Q: The target is a putative PIN-family toxin from a Flavobacteriaceae toxin-antitoxin system: MKKEKIILDTNLWISFIISDKLKSLDIILKENNVKFLYSSHLLEEIDNVIRRPKFKKYFSESNWYLLIELFTTYGIQIDVVSNLAICRDSKDNFLLNLAIDGKADFLITGDNDLLVLEKIENTRIVTFSDYINNKPIK

The starting antibody Fv, numbered sequentially along each chain, is: VH: QVQLVQSGAEVKKPGASVKVSCKASGYTFTDYAIHWVRQAPGQGLEYMGWIDPEDGETNYAQKFQGRVTMTRDTSISTVYMEVRRLRSDDTAVYYCATEQHFFGVWGQGTLVTVSS VL: DIVMTQSPSSLSASVGDRVTITCRASQNIAFYLHWYQHEPGKAPKLLIYAATNLRGGVTSRFSGSGSGTDFTLTISTLQPEDFATYYCLQNVKFRLTFGGGTKVDIK

This is the structural model for those sequences.
Amino acid sequence: MKKEKIILDTNLWISFIISDKLKSLDIILKENNVKFLYSSHLLEEIDNVIRRPKFKKYFSESNWYLLIELFTTYGIQIDVVSNLAICRDSKDNFLLNLAIDGKADFLITGDNDLLVLEKIENTRIVTFSDYINNKPIK
Amino acid sequence: QVQLVQSGAEVKKPGASVKVSCKASGYTFTDYAIHWVRQAPGQGLEYMGWIDPEDGETNYAQKFQGRVTMTRDTSISTVYMEVRRLRSDDTAVYYCATEQHFFGVWGQGTLVTVSS
Amino acid sequence: DIVMTQSPSSLSASVGDRVTITCRASQNIAFYLHWYQHEPGKAPKLLIYAATNLRGGVTSRFSGSGSGTDFTLTISTLQPEDFATYYCLQNVKFRLTFGGGTKVDIK
């Protein structure tokens, strides 16, 4: 069965950690038959943020193992070879190139520089709220 | 560019103490923990512990509890690792490493020789 | 703590050989496994991060594979500069553990 492929940006990952919502994310991914895509660039960006000492209090042992389980169960690593310079902020282009190379269905972000594009190829660029609120129930 | 530069080699007698420094540059010093690892001659890498440069919190591997103290000076972006009551089997190269970039940046190493 | 079991502890090989080194974690670490090359007197050099990703500036004859508990470092065509000791390292949470190392010697 074809699974929906999404990209969650770094800030969304951090937001789920800070708000203690990793379990909620697991439920959403399972219920919507979803895989999430990542690249080595995205992975390093996430890891560099979560290793900062100010984030230690948000990383209980159970949160670490939830994060590991999420990546093991739902994550797909993409070897990104595209190098298009589309977005004004050059540091955000890696997400667009990940979407292109991974053939993502959604790029989910709160970044207005990305959201203004609305889509790239067949990837829709949306907020998390829009992604969730526009999903069919069951 | 992220760099860690360590103090020079030291020769000590058994029972003495040694304090190795590790100066960080190229990033915000308080954003990442500094870890210490050593390698005795003919041995593998041995983990010693970490220090959080923001608040000075430390975590020491069990073998080193009671003999190792890690401190930092945020004004000069430097951590220190001190081993007390040195024994001959503390002869090793001591490395600091930063957590960022999957531990991609290590200090050059500091040889500490403990001999009578 | 997570125990890393690395094998073999040493091997002898010739220039041009394909070399494989394995590392097994005592529990699921997903991709938090990194491979280092180490020569005495020098800092450890990161080769492969997050199990499979080649660090920039590292020759492509190094590759990593595996996830979860079983990981492999491969050197496709051994060169003279590759005779060194190799370590796996896990960094789940904030506590590191190392494999015992694999010394690669010229035969």

Every structure and binding outcome here is computed, not measured. What does VL Y32->G do?

A: Predicted affinity falls. The tyrosine rests against target W64, whereas glycine makes no lasting contact, and VL K93 and VL F94 also lose contacts with target R51. The ring probably both fills space and supports its neighbours.

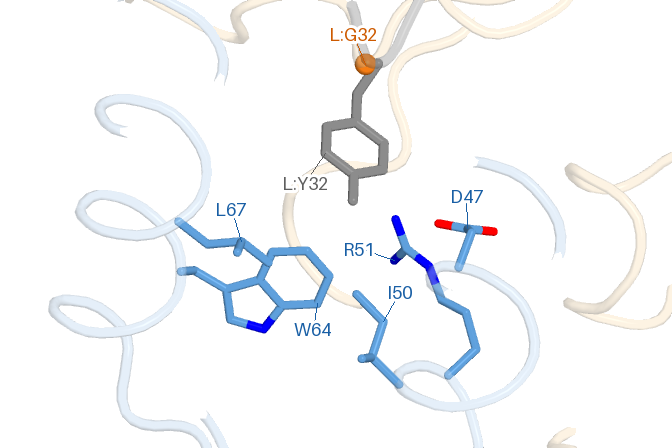
VL Y32->G is shown with the old side chain gray, the new residue orange, and target R51, W64 and their neighbours blue. These views use one predicted model apiece and draw its polar contacts as dashes; the text counts only contacts that most of the models share.

Q: What about VH D31->E + VL F94->Y?

A: The pair is predicted to be tolerated, without gain, so the start remains the running best. VH 31 stays peripheral. VL Y94 keeps touching target K56 and trades packing against R51 for a hydrogen bond to the I50 backbone, perhaps an even exchange.

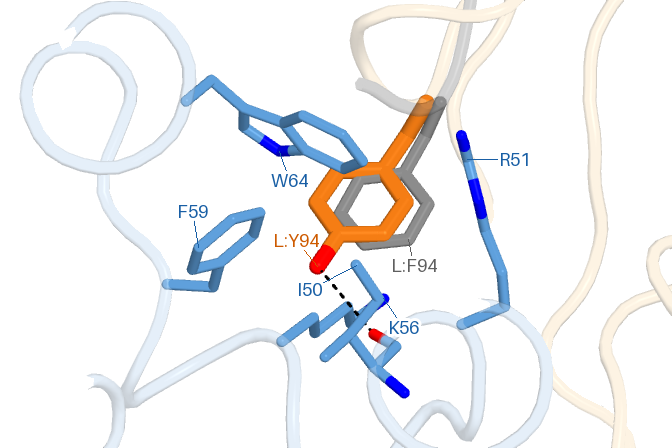
VL F94->Y appears beside target I50, R51 and K56.

Q: And VL A50->G + VL N53->S + VL F94->R?

A: This design is predicted to bind more weakly. VL G50 only grazes the target, and VL S53 retains the hydrogen bond to target Q77. VL R94 bonds to the target R51 backbone but brings positive charge close to target K56. Repulsion may outweigh the hydrogen bonds gained here and elsewhere, though the arginine is not tested alone.

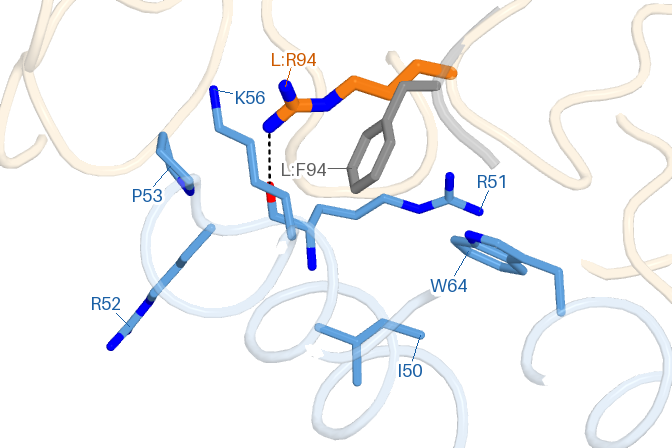
VL F94->R is drawn with target R51, R52 and K56.

Q: How does VH H101->L + VL A30->V + VL K93->F fare?

A: Predicted affinity falls sharply, and no reliable binding arrangement emerges. In the running best, VH H101 hydrogen-bonds to target E44 and N48, VL A30 touches target I68, and VL K93 forms a salt bridge with target E61. Hydrophobic side chains cannot replace those polar interactions, which may explain the loss.

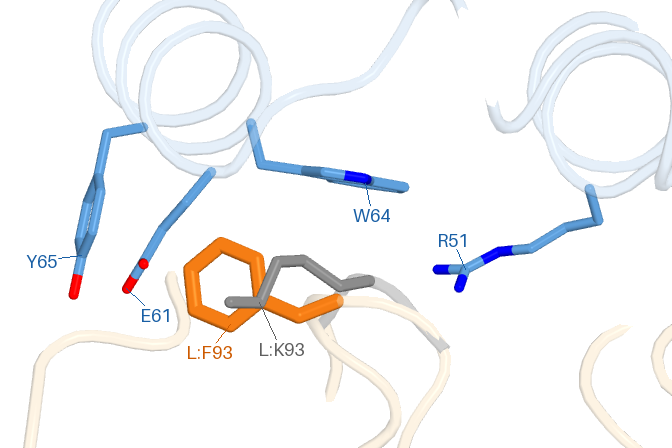
VL K93->F is shown with target R51, E61 and W64.

Q: What happens with VH F102->I + VL I29->V + VL Y32->H?

A: The combination is predicted to be severely damaging, leaving the antibody's placement uncertain. It replaces the VH F102 ring lying against target L43, E44 and D47, and the VL Y32 ring against target W64. Those losses seem likelier causes than trimming VL I29, which only brushes target I68.

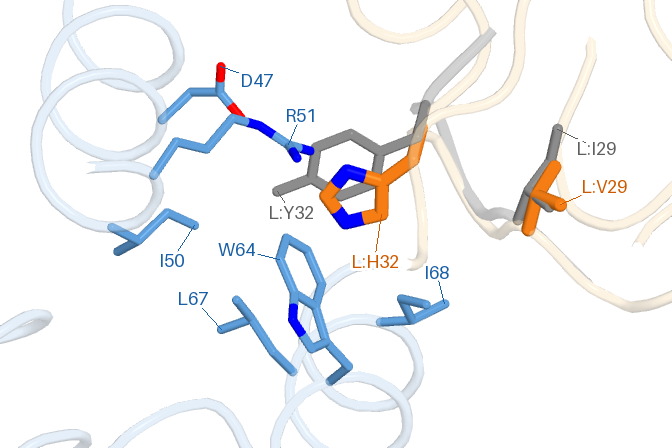
VL Y32->H and VL I29->V appear with target R51, W64 and I68.

Q: And VH Q100->R + VL F31->D?

A: Binding is predicted to be much weaker, with no dependable model of the complex. VH Q100 hardly reaches target N48, but VL F31 sits against target L43 and F71. Placing a charged aspartate on that hydrophobic patch is plausibly costly, although the arginine could contribute.

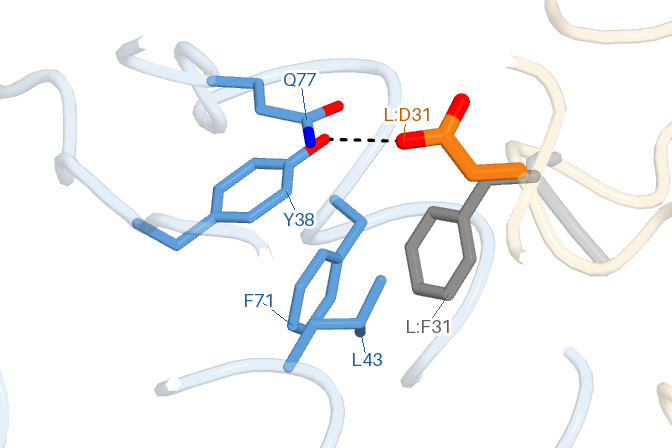
VL F31->D is drawn beside target Y38, L43 and F71.

Q: What does VL A30->L do alone?

A: Predicted affinity falls. Alanine touches target I68, while leucine reaches target F71 and T72 as well. The contacts do not explain the decline: touching more of the target need not mean fitting it better.

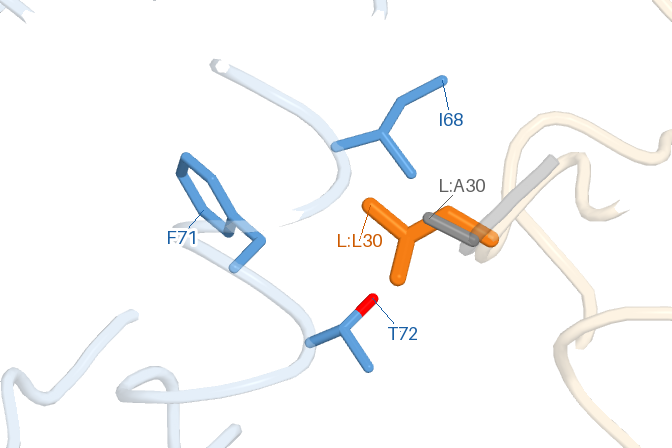
VL A30->L is shown with target I68, F71 and T72.

Q: What about VH Y32->I + VH F102->V + VL V92->G?

A: These changes are predicted to be very damaging, and the complex cannot be modelled with confidence. Beforehand, VH Y32 hydrogen-bonds to the target N48 backbone and lies along R51 and R52, VH F102 covers target L43, E44 and D47, and VL V92 meets target I68. Shrinking all three probably removes too much packing.

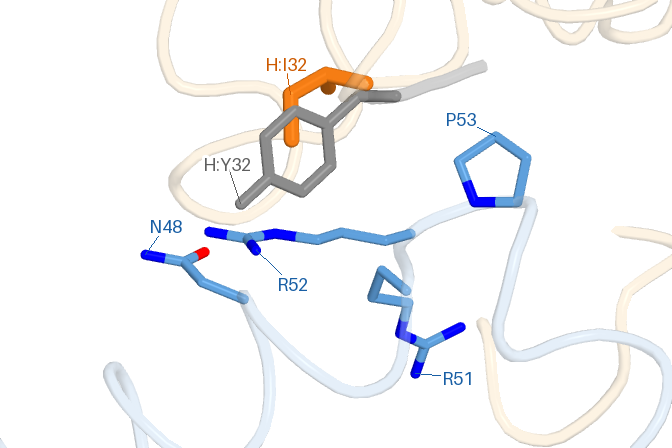
VH Y32->I, overlaid on the earlier design's pose, appears with target N48, R51 and R52.

Q: How about VH D31->N + VH W50->D + VL A30->W?

A: Predicted affinity is about unchanged, so the start is still the running best. VH N31 settles against target R52, while VH 50 loses its glancing contact with target K56. VL W30 covers target Y65 and I68, but VL V92 lets go of I68. Gains and losses may cancel.

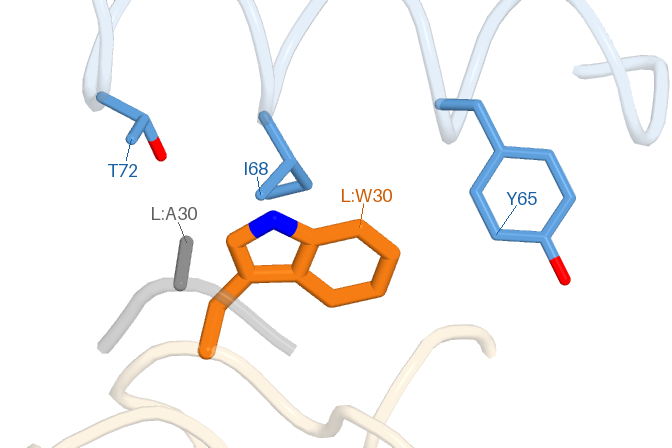
VL A30->W is drawn with target Y65, I68 and T72.

Q: What comes of VH F102->Y?

A: The design is predicted to bind more weakly. The added hydroxyl hydrogen-bonds to target D47, but the ring loses contact with target L43. That hydrophobic contact appears to be worth more than a bond whose partners must first shed water.

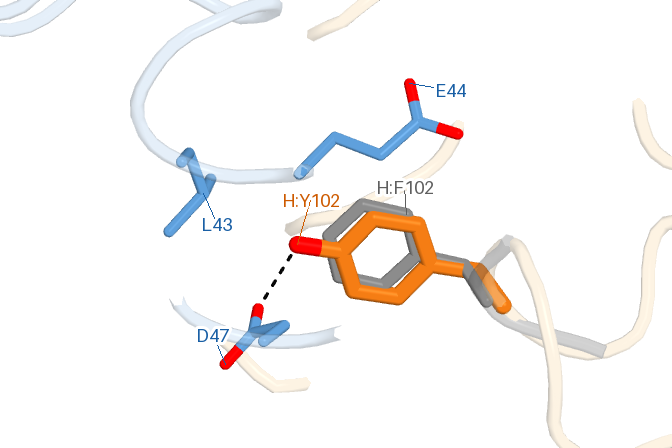
VH F102->Y is shown beside target L43, E44 and D47.

Q: And VL F94->D?

A: Predicted affinity rises, making this the running best. Phenylalanine lies against target R51 and K56, whereas aspartate only skims R51; elsewhere, VL N28 gains a hydrogen bond to target T72. No salt bridge to the aspartate appears, but its negative charge may suit this basic patch. That would fit the earlier designs, with no gain alongside tyrosine here and a loss alongside arginine.

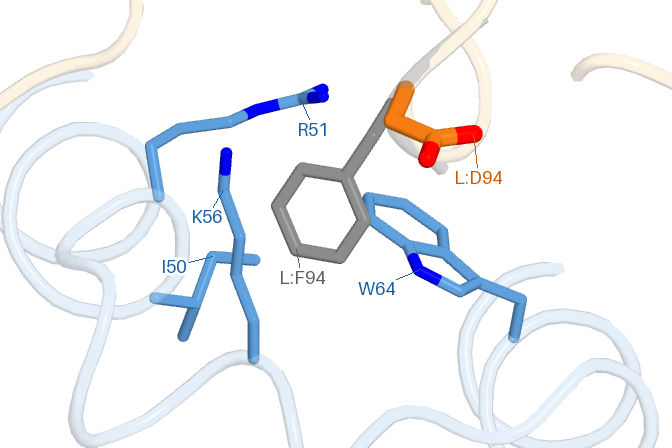
VL F94->D appears with target I50, R51, K56 and W64.

Q: On that background, what does VH E99->D + VL I29->S + VL F31->W do?

A: The set is predicted to be advantageous, and all three changes carry forward. VL W31 keeps target L43 and F71 and extends to I46 and L67. VH D99 stays against target R51 without the glutamate's salt bridge to K56, and VL S29 remains marginal. VL N91 gains contacts with target R51, though other contacts disappear, including the VH H101 side-chain bond to target N48. Fuller coverage of the hydrophobic patch is a plausible cause, but no design isolates it.

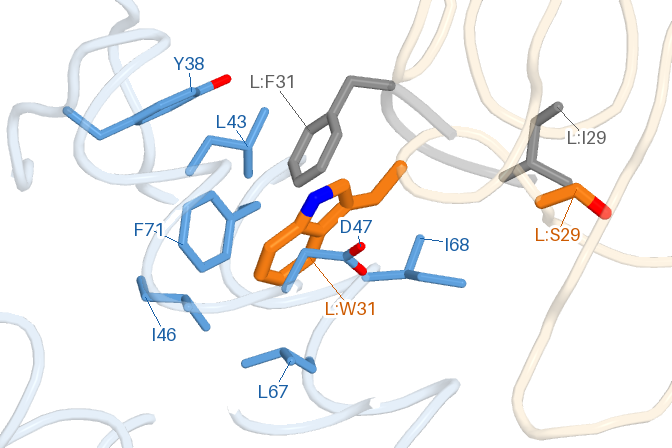
VL F31->W and VL I29->S are drawn with target L43, I46, L67, I68 and F71.

Q: What about VH Q100->P + VL N28->A + VL Y49->Q?

A: Predicted affinity falls steeply. VH 100 and VL 28 make little contact before or after. VL 49 no longer rests on target S40, and VL K93 loses its backbone hydrogen bond to target R51, although VL W31 gains a bond to target D47. Proline might strain CDR-H3, but the contacts do not clearly account for so large a drop.

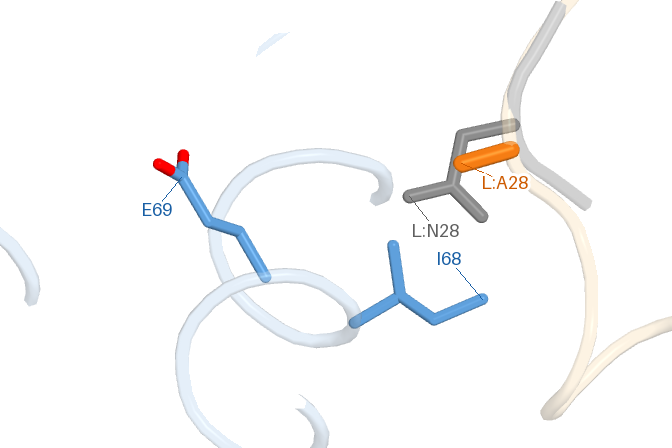
VL N28->A is shown with target I68 and E69.

Q: And VL N28->R + VL Y49->N?

A: Both together are predicted to be tolerated, with no advantage, so the running best stands. Salt bridges form from VL R28 to target E69 and from VL R55 to target E44. These may simply offset the packing lost between VL 49 and target S40 and between VL Y32 and target R51.

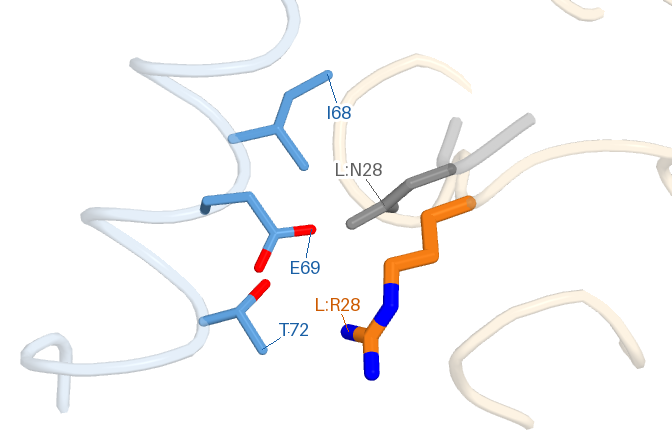
VL N28->R appears beside target I68, E69 and T72.

Q: How does VH E57->D + VL Y32->F fare?

A: It is predicted to bind more tightly and becomes the running best. VL F32 keeps the tyrosine's contacts with target R51, W64 and I68 and adds I50, while VL W31 hydrogen-bonds to target D47. VH 57 goes from no stable contact to brushing target K56. Dropping the hydroxyl may seat the ring better in largely hydrophobic surroundings, though either change could contribute.

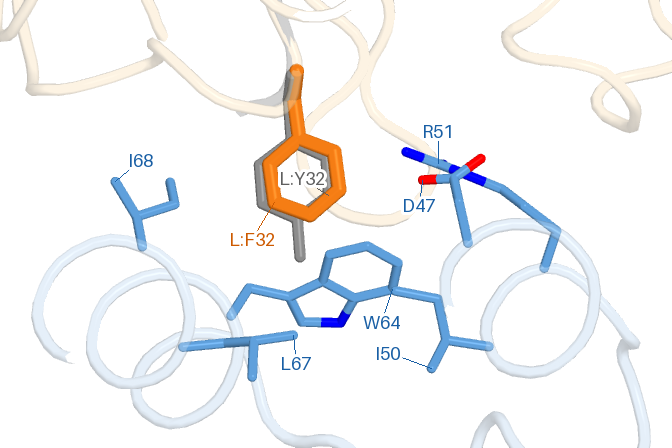
VL Y32->F is drawn with target I50, R51, W64 and I68.

Q: What happens with VH Y32->R + VL S29->K + VL F32->M?

A: Predicted affinity falls a long way. VH R32 keeps the bond to the target N48 backbone but stops packing along R51 and R52, and places like charge near R52. VL M32 holds none of the ring's contacts, VL N91 loses its backbone bond to target R51, and VL K29 stays peripheral. Repulsion and lost aromatic packing probably both matter.

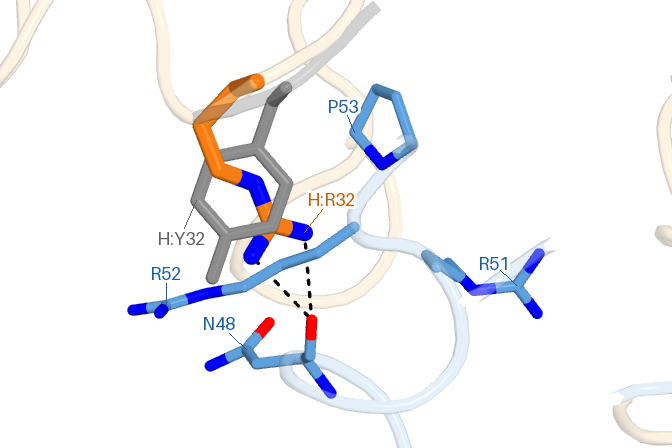
VH Y32->R is shown with target N48, R51, R52 and P53.

Q: Which design is best overall?

A: The one carrying VH E57->D + VH E99->D + VL I29->S + VL F31->W + VL Y32->F + VL F94->D. It is predicted to bind much more tightly than the start, with a confidently modelled interface.

Its sequence is: VH: QVQLVQSGAEVKKPGASVKVSCKASGYTFTDYAIHWVRQAPGQGLEYMGWIDPEDGDTNYAQKFQGRVTMTRDTSISTVYMEVRRLRSDDTAVYYCATDQHFFGVWGQGTLVTVSS VL: DIVMTQSPSSLSASVGDRVTITCRASQNSAWFLHWYQHEPGKAPKLLIYAATNLRGGVTSRFSGSGSGTDFTLTISTLQPEDFATYYCLQNVKDRLTFGGGTKVDIK

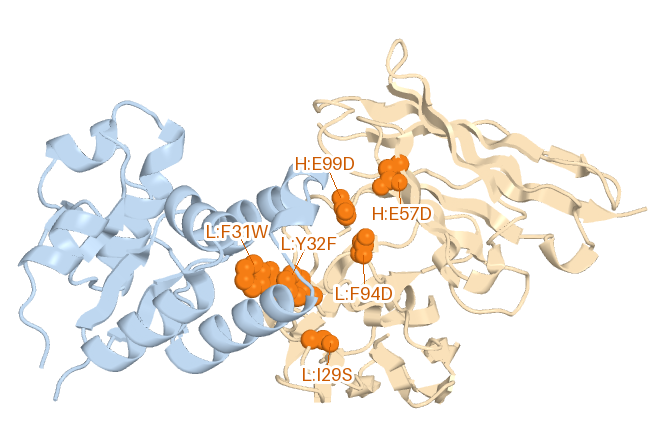
The whole final complex shows the target in pale blue, the binder in pale orange, and side chains differing from the start as orange spheres.

Q: What does this target want from a binder?

A: The predictions favor aromatic rings against its helices: tryptophan at VL 31 over target L43, I46, L67 and F71, phenylalanine at VL 32 against target I50, W64 and I68, phenylalanine at VH 102 on target L43, and tyrosine at VH 32 along target N48, R51 and R52.

Around them, they favor keeping polar partners, with VH H101 facing target E44 and N48, and VL N91 and the VL K93 backbone bonding to target R51. Near target R51 and K56 they prefer aspartate at VL 94, the only change predicted to help on its own.

They argue against replacing the central rings with small or aliphatic residues, putting charge on the hydrophobic patch, or bringing arginine near target R52 or K56, though much of that evidence comes from combined changes. Extra contacts are no guarantee either: leucine at VL 30 and tyrosine at VH 102 each make new ones, yet lower predicted affinity.